Mutating a nanobody against a KEOPS complex subunit

The binder, a nanobody, covers a stretch of β-strand and a neighbouring helical face on its target, a KEOPS complex subunit from Thermoprotei. Every structure and outcome here is a computed prediction, with no assay behind it.

Target: MKAKVTLMLKFRSAKEALTVSSALKPDNLFVKENMRIIQYVKGDLLIVDVEVYGVNDAVGTLKNTVDEILAHIKSIEKVFEKLETV

Starting nanobody: EVQLVESGGGLVRAGGSLRLSCAASLRTGVVILGPLGWFRQDPGKEREFVAAIDMLDGDTSYPDSVKGRFTISKDNARNAVYLQMNNLKPEDTAVYYCAVFLSEDYSSGDAGYWGQGTQVTVSS

Residues are numbered sequentially along each chain, not by an antibody scheme. Mutations are always in the binder, and each round is made from and compared with the reference, the best design so far.

Round 1. Q: Binder G112, in CDR3, hydrogen-bonds through its backbone to target K63. What does G112→E do? A: The design ranks about the same, so the reference stays. The variant has no reliable placement, leaving it unknown whether glutamate pairs with the lysine.

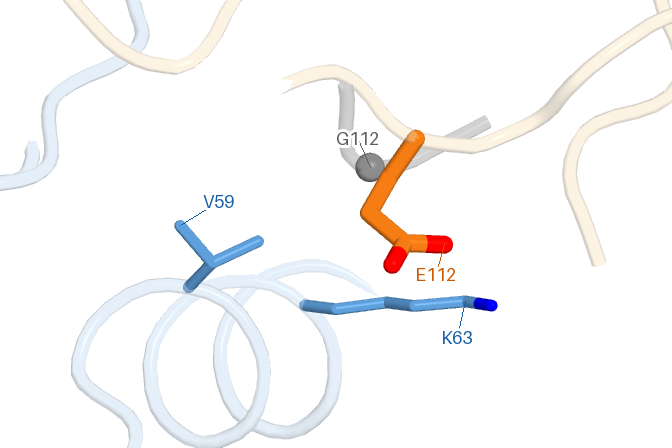
G112→E overlaid on the earlier design's pose near target V59 and K63, with the old side chain gray, the new one orange and target residues blue. Here and below, any dashes link polar atoms that lie close in one sampled model; the text follows the consensus of the predictions, so the two can differ.

Round 2. Q: Binder G29, in CDR1, shares a backbone hydrogen bond with target K10. How does G29→P fare? A: The ranking holds level, and proline is not kept. Lacking an amide hydrogen, it makes no such bond and only grazes target L9 and K10. Its rigidity may offset the loss.

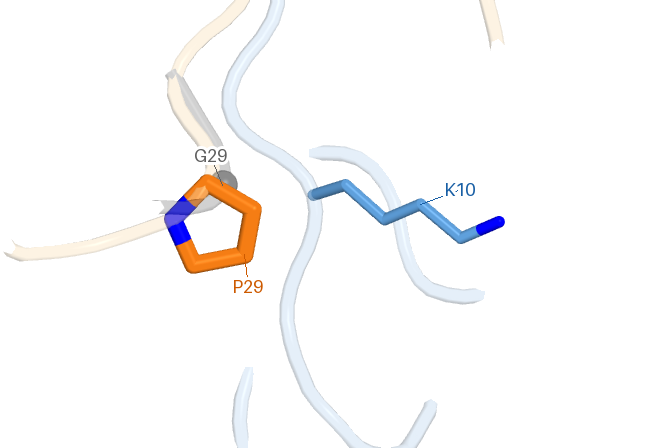
G29→P beside target K10.

Round 3. Q: In CDR1, binder V30 rests against target L9, and V31 against target M8, with a backbone hydrogen bond. Binder L56, in CDR2, has no lasting contact. What follows from V30→I, V31→Q and L56→P? A: The design ranks far better and becomes the reference. I30 and Q31 keep those contacts, P56 stays clear, and binder R27 gains a hydrogen bond to the backbone of target K10. CDR1 may be better seated, but no single mutation can be credited.

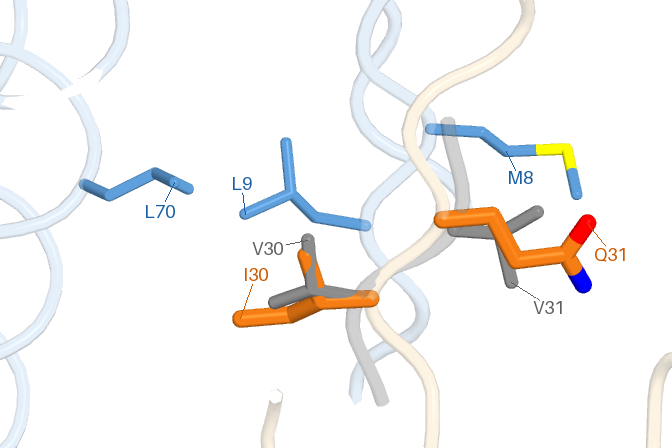
V31→Q and V30→I with target M8, L9 and L70.

Round 4. Q: Binder L33 hydrogen-bonds to the backbone of target T6 and lies against T6 and M8. In CDR3, binder L102 bonds to the backbone of target K4 and nestles among V5, V59, L62 and K63, while binder D110 skims target M1 and V59. What about L33→G, L102→Y and D110→K? A: They are predicted to destabilize the complex greatly and are dropped. No dependable pose emerges. Glycine removes a packing side chain and tyrosine may crowd its site, though neither effect is isolated.

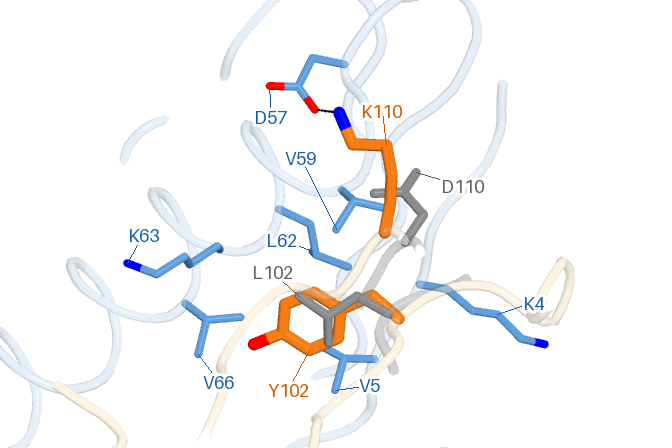
L102→Y and D110→K with target residues including K4, V5, V59 and L62.

Round 5. Q: In CDR1, binder L26 brushes target L70, and binder R27 forms a salt bridge with target E77 besides its bond to K10. Binder G112 now grazes target V59 and K63. How do L26→W, R27→S and G112→S rank? A: Far worse, so the reference stands. W26 meets target L9, L70, I73 and K74, and S112 meets target K63, but S27 loses hold. The binder moves, giving up its G29 backbone bond and I32 packing. The added contacts apparently cannot repay these losses.

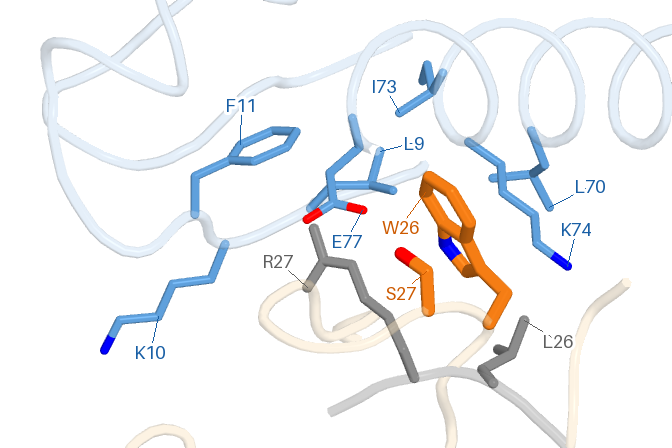
L26→W and R27→S with target residues including K10, L70, I73 and E77.

Round 6. Q: Binder L26 and A111 lightly touch target L70 and V59, respectively. In CDR3, binder Y113 lies against target K63 and D67, hydrogen-bonding to D67. What comes of L26→R, A111→I and Y113→T? A: The variant ranks far worse and is discarded. Its placement is uncertain. Threonine is probably too short to replace tyrosine, but the other mutations could also be responsible.

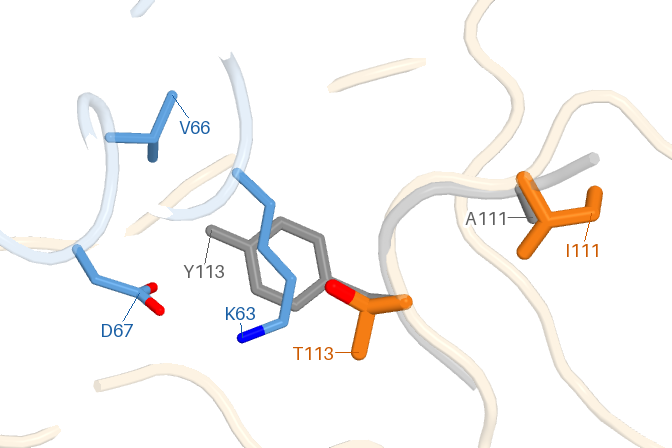
Y113→T and A111→I overlaid on the earlier pose near target K63, V66 and D67.

Round 7. Q: Binder L26 skims target L70, while binder G29 and L33 bond to the backbone at target K10 and T6. What do L26→V, G29→N and L33→V do? A: Strong destabilization is predicted, and none is kept. With no trustworthy pose, it is only a guess that they distort the CDR1 backbone along the target strand.

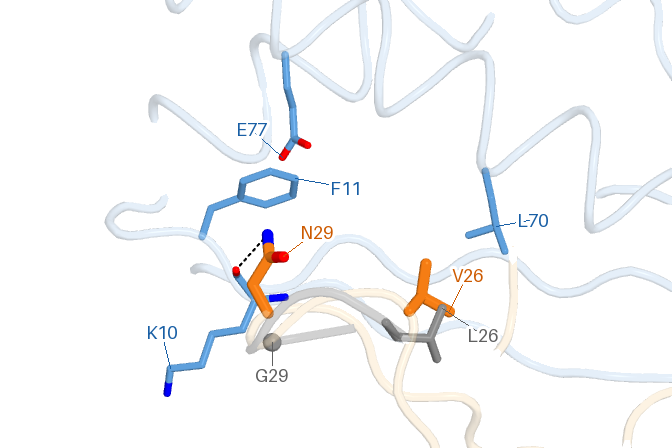
G29→N and L26→V with target K10, F11, L70 and E77.

Round 8. Q: Binder I32, in CDR1, sits against target L7. What is the effect of I32→L? A: It ranks far worse and is rejected. Leucine still meets target L7, so the contacts do not explain the drop. Isoleucine's β-branching may better support an extended backbone.

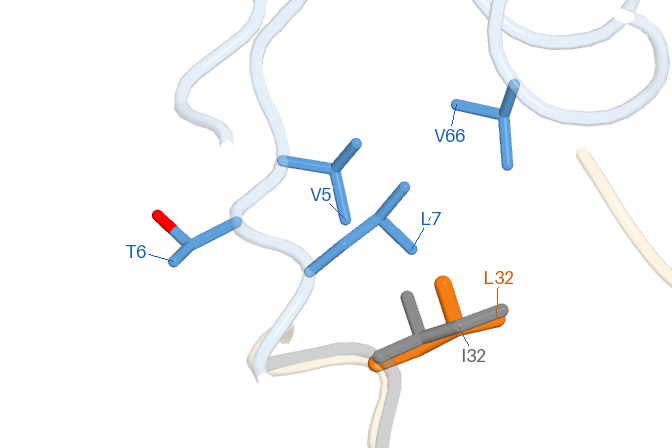
I32→L with target V5, T6, L7 and V66.

Round 9. Q: Binder D105, in CDR3, has no persistent target contact. How does D105→T fare? A: The ranking scarcely moves, and the reference is unchanged. Threonine also stays off the target, suggesting that this charge matters little.

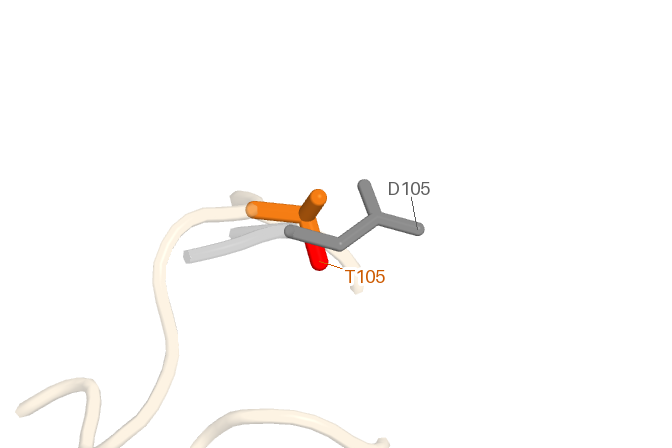
D105→T, with no target residue close enough to draw.

Round 10. Q: What happens when binder I32, the partner of target L7, undergoes I32→E? A: The mutation is predicted to destabilize the complex severely and is dropped. No reliable pose is found. A carboxylate probably suits this nonpolar neighbour poorly, though the leucine result suggests that shape matters too.

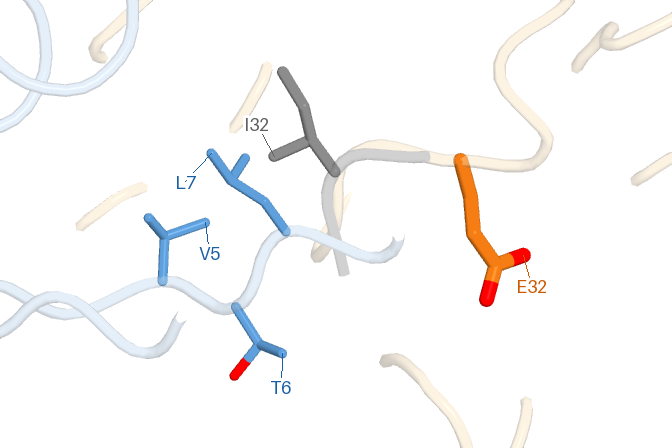
I32→E overlaid on the earlier pose near target V5, T6 and L7.

Round 11. Q: Binder L33 covers target T6 and M8, while binder L26 grazes target L70 and binder G112 grazes target V59 and K63. What about L26→G, L33→F and G112→H? A: Together they rank far worse, leaving the reference in place. The binder cannot be placed with confidence. Either new ring might crowd the interface, or glycine might loosen CDR1.

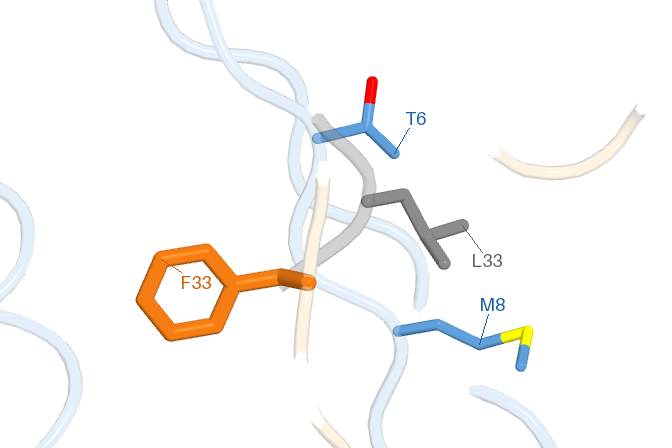
L33→F overlaid on the earlier pose near target T6 and M8.

Round 12. Q: Binder Q31 and L33 line the target strand at M8 and T6, and binder Y113 hydrogen-bonds to target D67. How do Q31→Y, L33→I and Y113→F fare? A: The trio ranks far worse and is set aside. Its pose is unresolved. Phenylalanine lacks the hydroxyl that presumably bonds to target D67, but the CDR1 mutations cloud the cause.

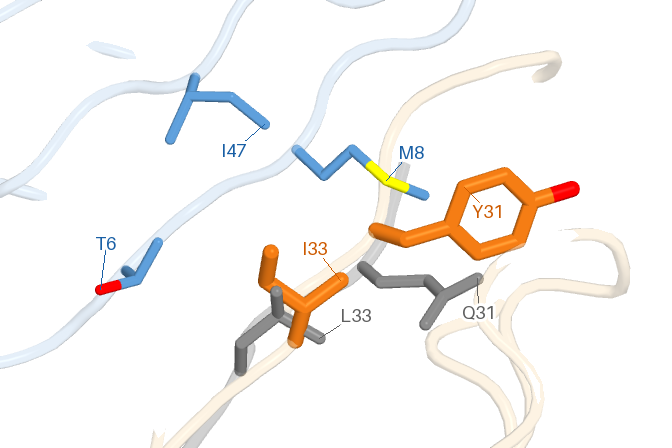
L33→I and Q31→Y with target T6, M8 and I47.

Round 13. Q: Binder Q31 leans on target M8 and bonds to its backbone. What does Q31→L do? A: A large destabilization is predicted, so glutamine stays. Leucine keeps both contacts, and binder G34 gains a backbone bond with target T6, but binder R27 loses its bond to target K10. Glutamine may help align the loop for that interaction.

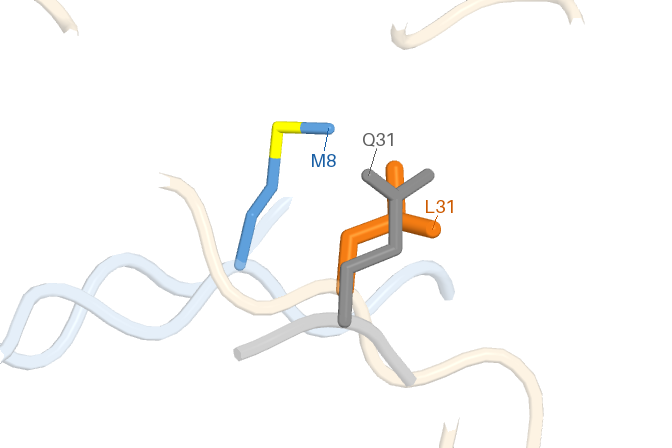
Q31→L beside target M8.

Round 14. Q: Binder L36, in CDR1, makes no lasting contact with the target. What follows from L36→M? A: The design ranks better and becomes the reference. Methionine makes none either, so contacts cannot account for the gain. It may improve packing within the nanobody.

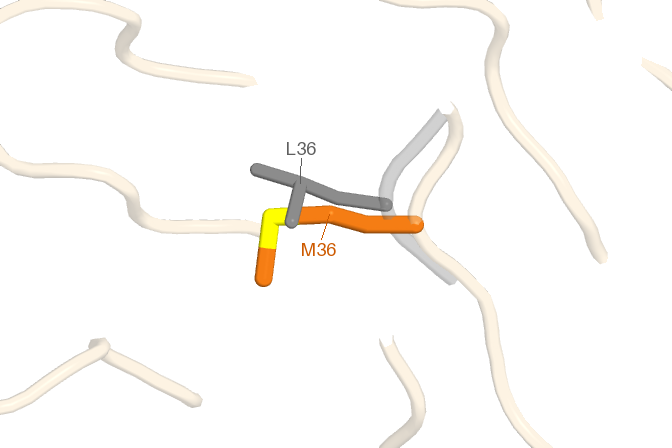
L36→M, with no target residue close enough to draw.

Round 15. Q: Binder G34, in CDR1, has no consistent target partner. How does G34→A fare? A: It is predicted to stabilize the complex and is carried forward. Alanine just reaches target V5. Its methyl group may fill a small gap or restrain the backbone.

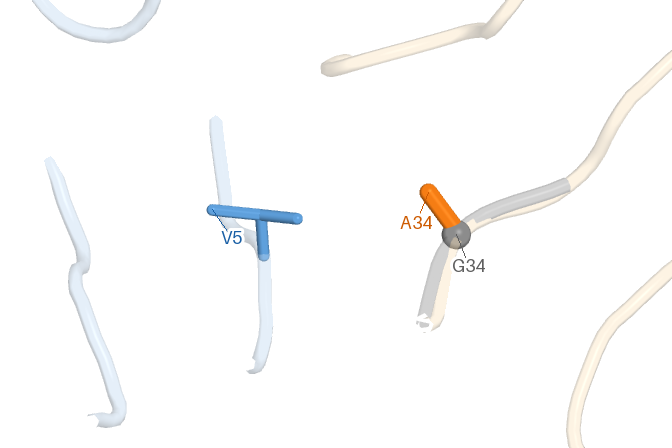
G34→A beside target V5.

Round 16. Q: Binder S103, in CDR3, brushes target K2 and V59. What comes of S103→R? A: It ranks level with the reference and is not adopted. Arginine lies against target M1, K2 and V59, but repulsion from the lysine may cancel the extra packing.

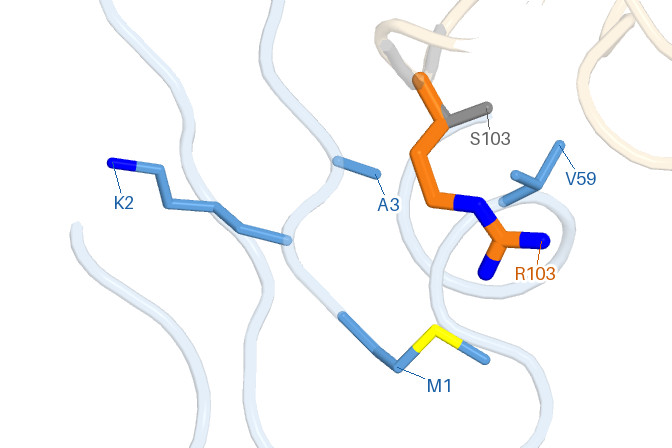
S103→R with target M1, K2, A3 and V59.

Round 17. Q: Binder G112 only skims target V59 and K63. What does G112→F do? A: The design ranks far worse, and glycine remains. The ring settles against target V5, L62, K63 and V66, while binder L102 loses its backbone bond to target K4 and its contacts with V5 and L62. Phenylalanine seems to displace leucine from that particular site.

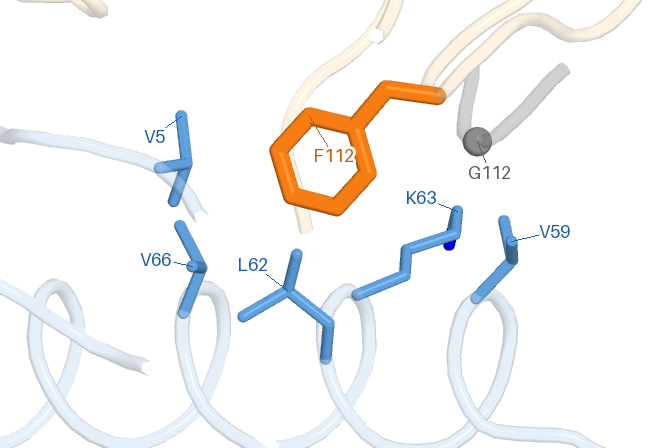
G112→F with target V5, V59, L62, K63 and V66.

Round 18. Q: Binder L26 grazes target L70, binder L33 covers target T6 and M8, and binder L102 bonds to target K4 while touching V5, L62 and K63. How do L26→V, L33→Y and L102→Q rank? A: Far worse, and all are dropped. No credible pose results. Polar glutamine may suit the largely nonpolar site poorly, but its share is unknown.

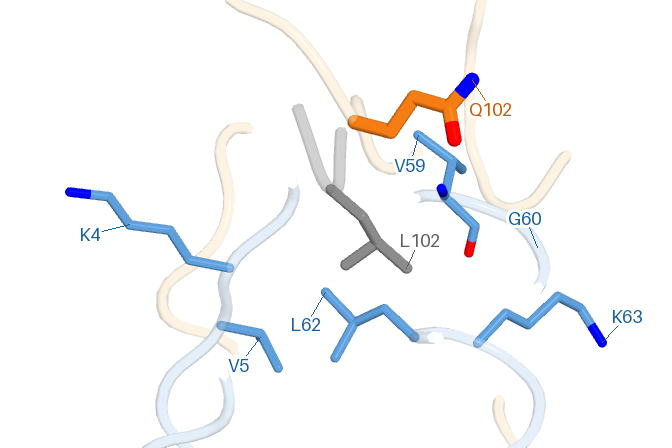
L102→Q overlaid on the earlier pose near target residues including K4, V5, L62 and K63.

Round 19. Q: Binder R27 pairs with target E77 and the backbone of K10. What is the effect of R27→D? A: It is predicted to destabilize the complex sharply and is rejected. Aspartate holds neither partner. Like serine earlier, it lacks arginine's reach and positive charge, and it may also repel target E77.

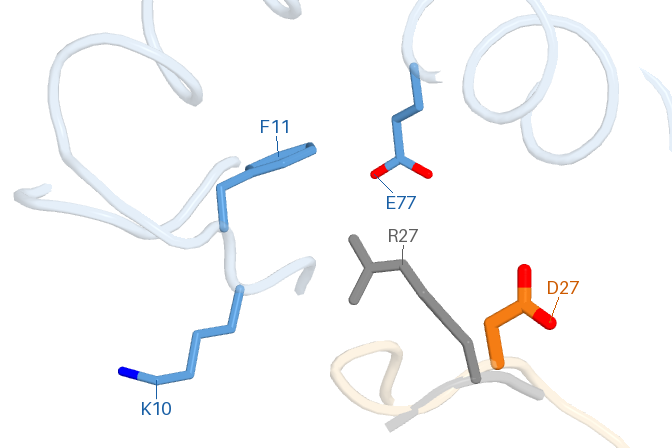
R27→D with target K10, F11 and E77.

The best design is the reference from round 15, carrying V30→I, V31→Q, G34→A, L36→M and L56→P. It ranks far better than the start, and its interface is predicted with confidence.

Final nanobody: EVQLVESGGGLVRAGGSLRLSCAASLRTGIQILAPMGWFRQDPGKEREFVAAIDMPDGDTSYPDSVKGRFTISKDNARNAVYLQMNNLKPEDTAVYYCAVFLSEDYSSGDAGYWGQGTQVTVSS

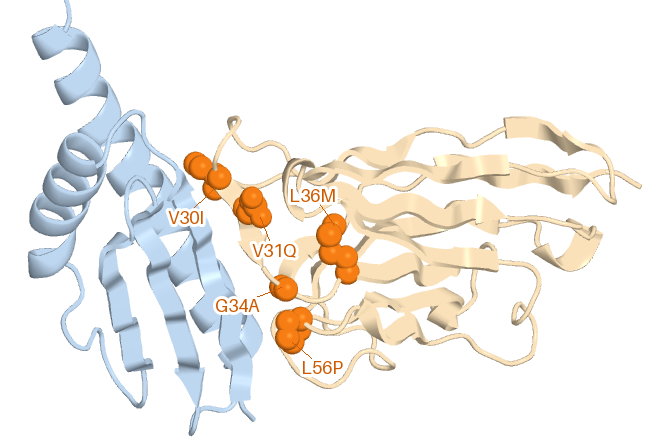
The whole final complex, with the target pale blue, the binder pale orange and side chains that differ from the start as orange spheres.

The predictions favor a binder that follows the target strand, with backbone hydrogen bonds from binder G29, Q31, L33 and L102 to target K10, M8, T6 and K4, respectively. Along CDR1, they favor a long, positive arginine at 27 for target E77, isoleucine at 30 against target L9 and L70, glutamine over leucine at 31, and isoleucine at 32 against target L7. Alanine at 34 and methionine at 36 help with little or no contact.

In CDR3, binder L102 supplies an aliphatic side chain for target V5, L62 and K63, and binder Y113 a hydrogen-bonding ring for target K63 and D67. These two and L33 seem worth keeping, although they were changed only alongside other mutations. The predictions argue against acid at binder 27 or 32, leucine at 31 or 32, and a bulky ring at 112 that gains contacts at the expense of L102.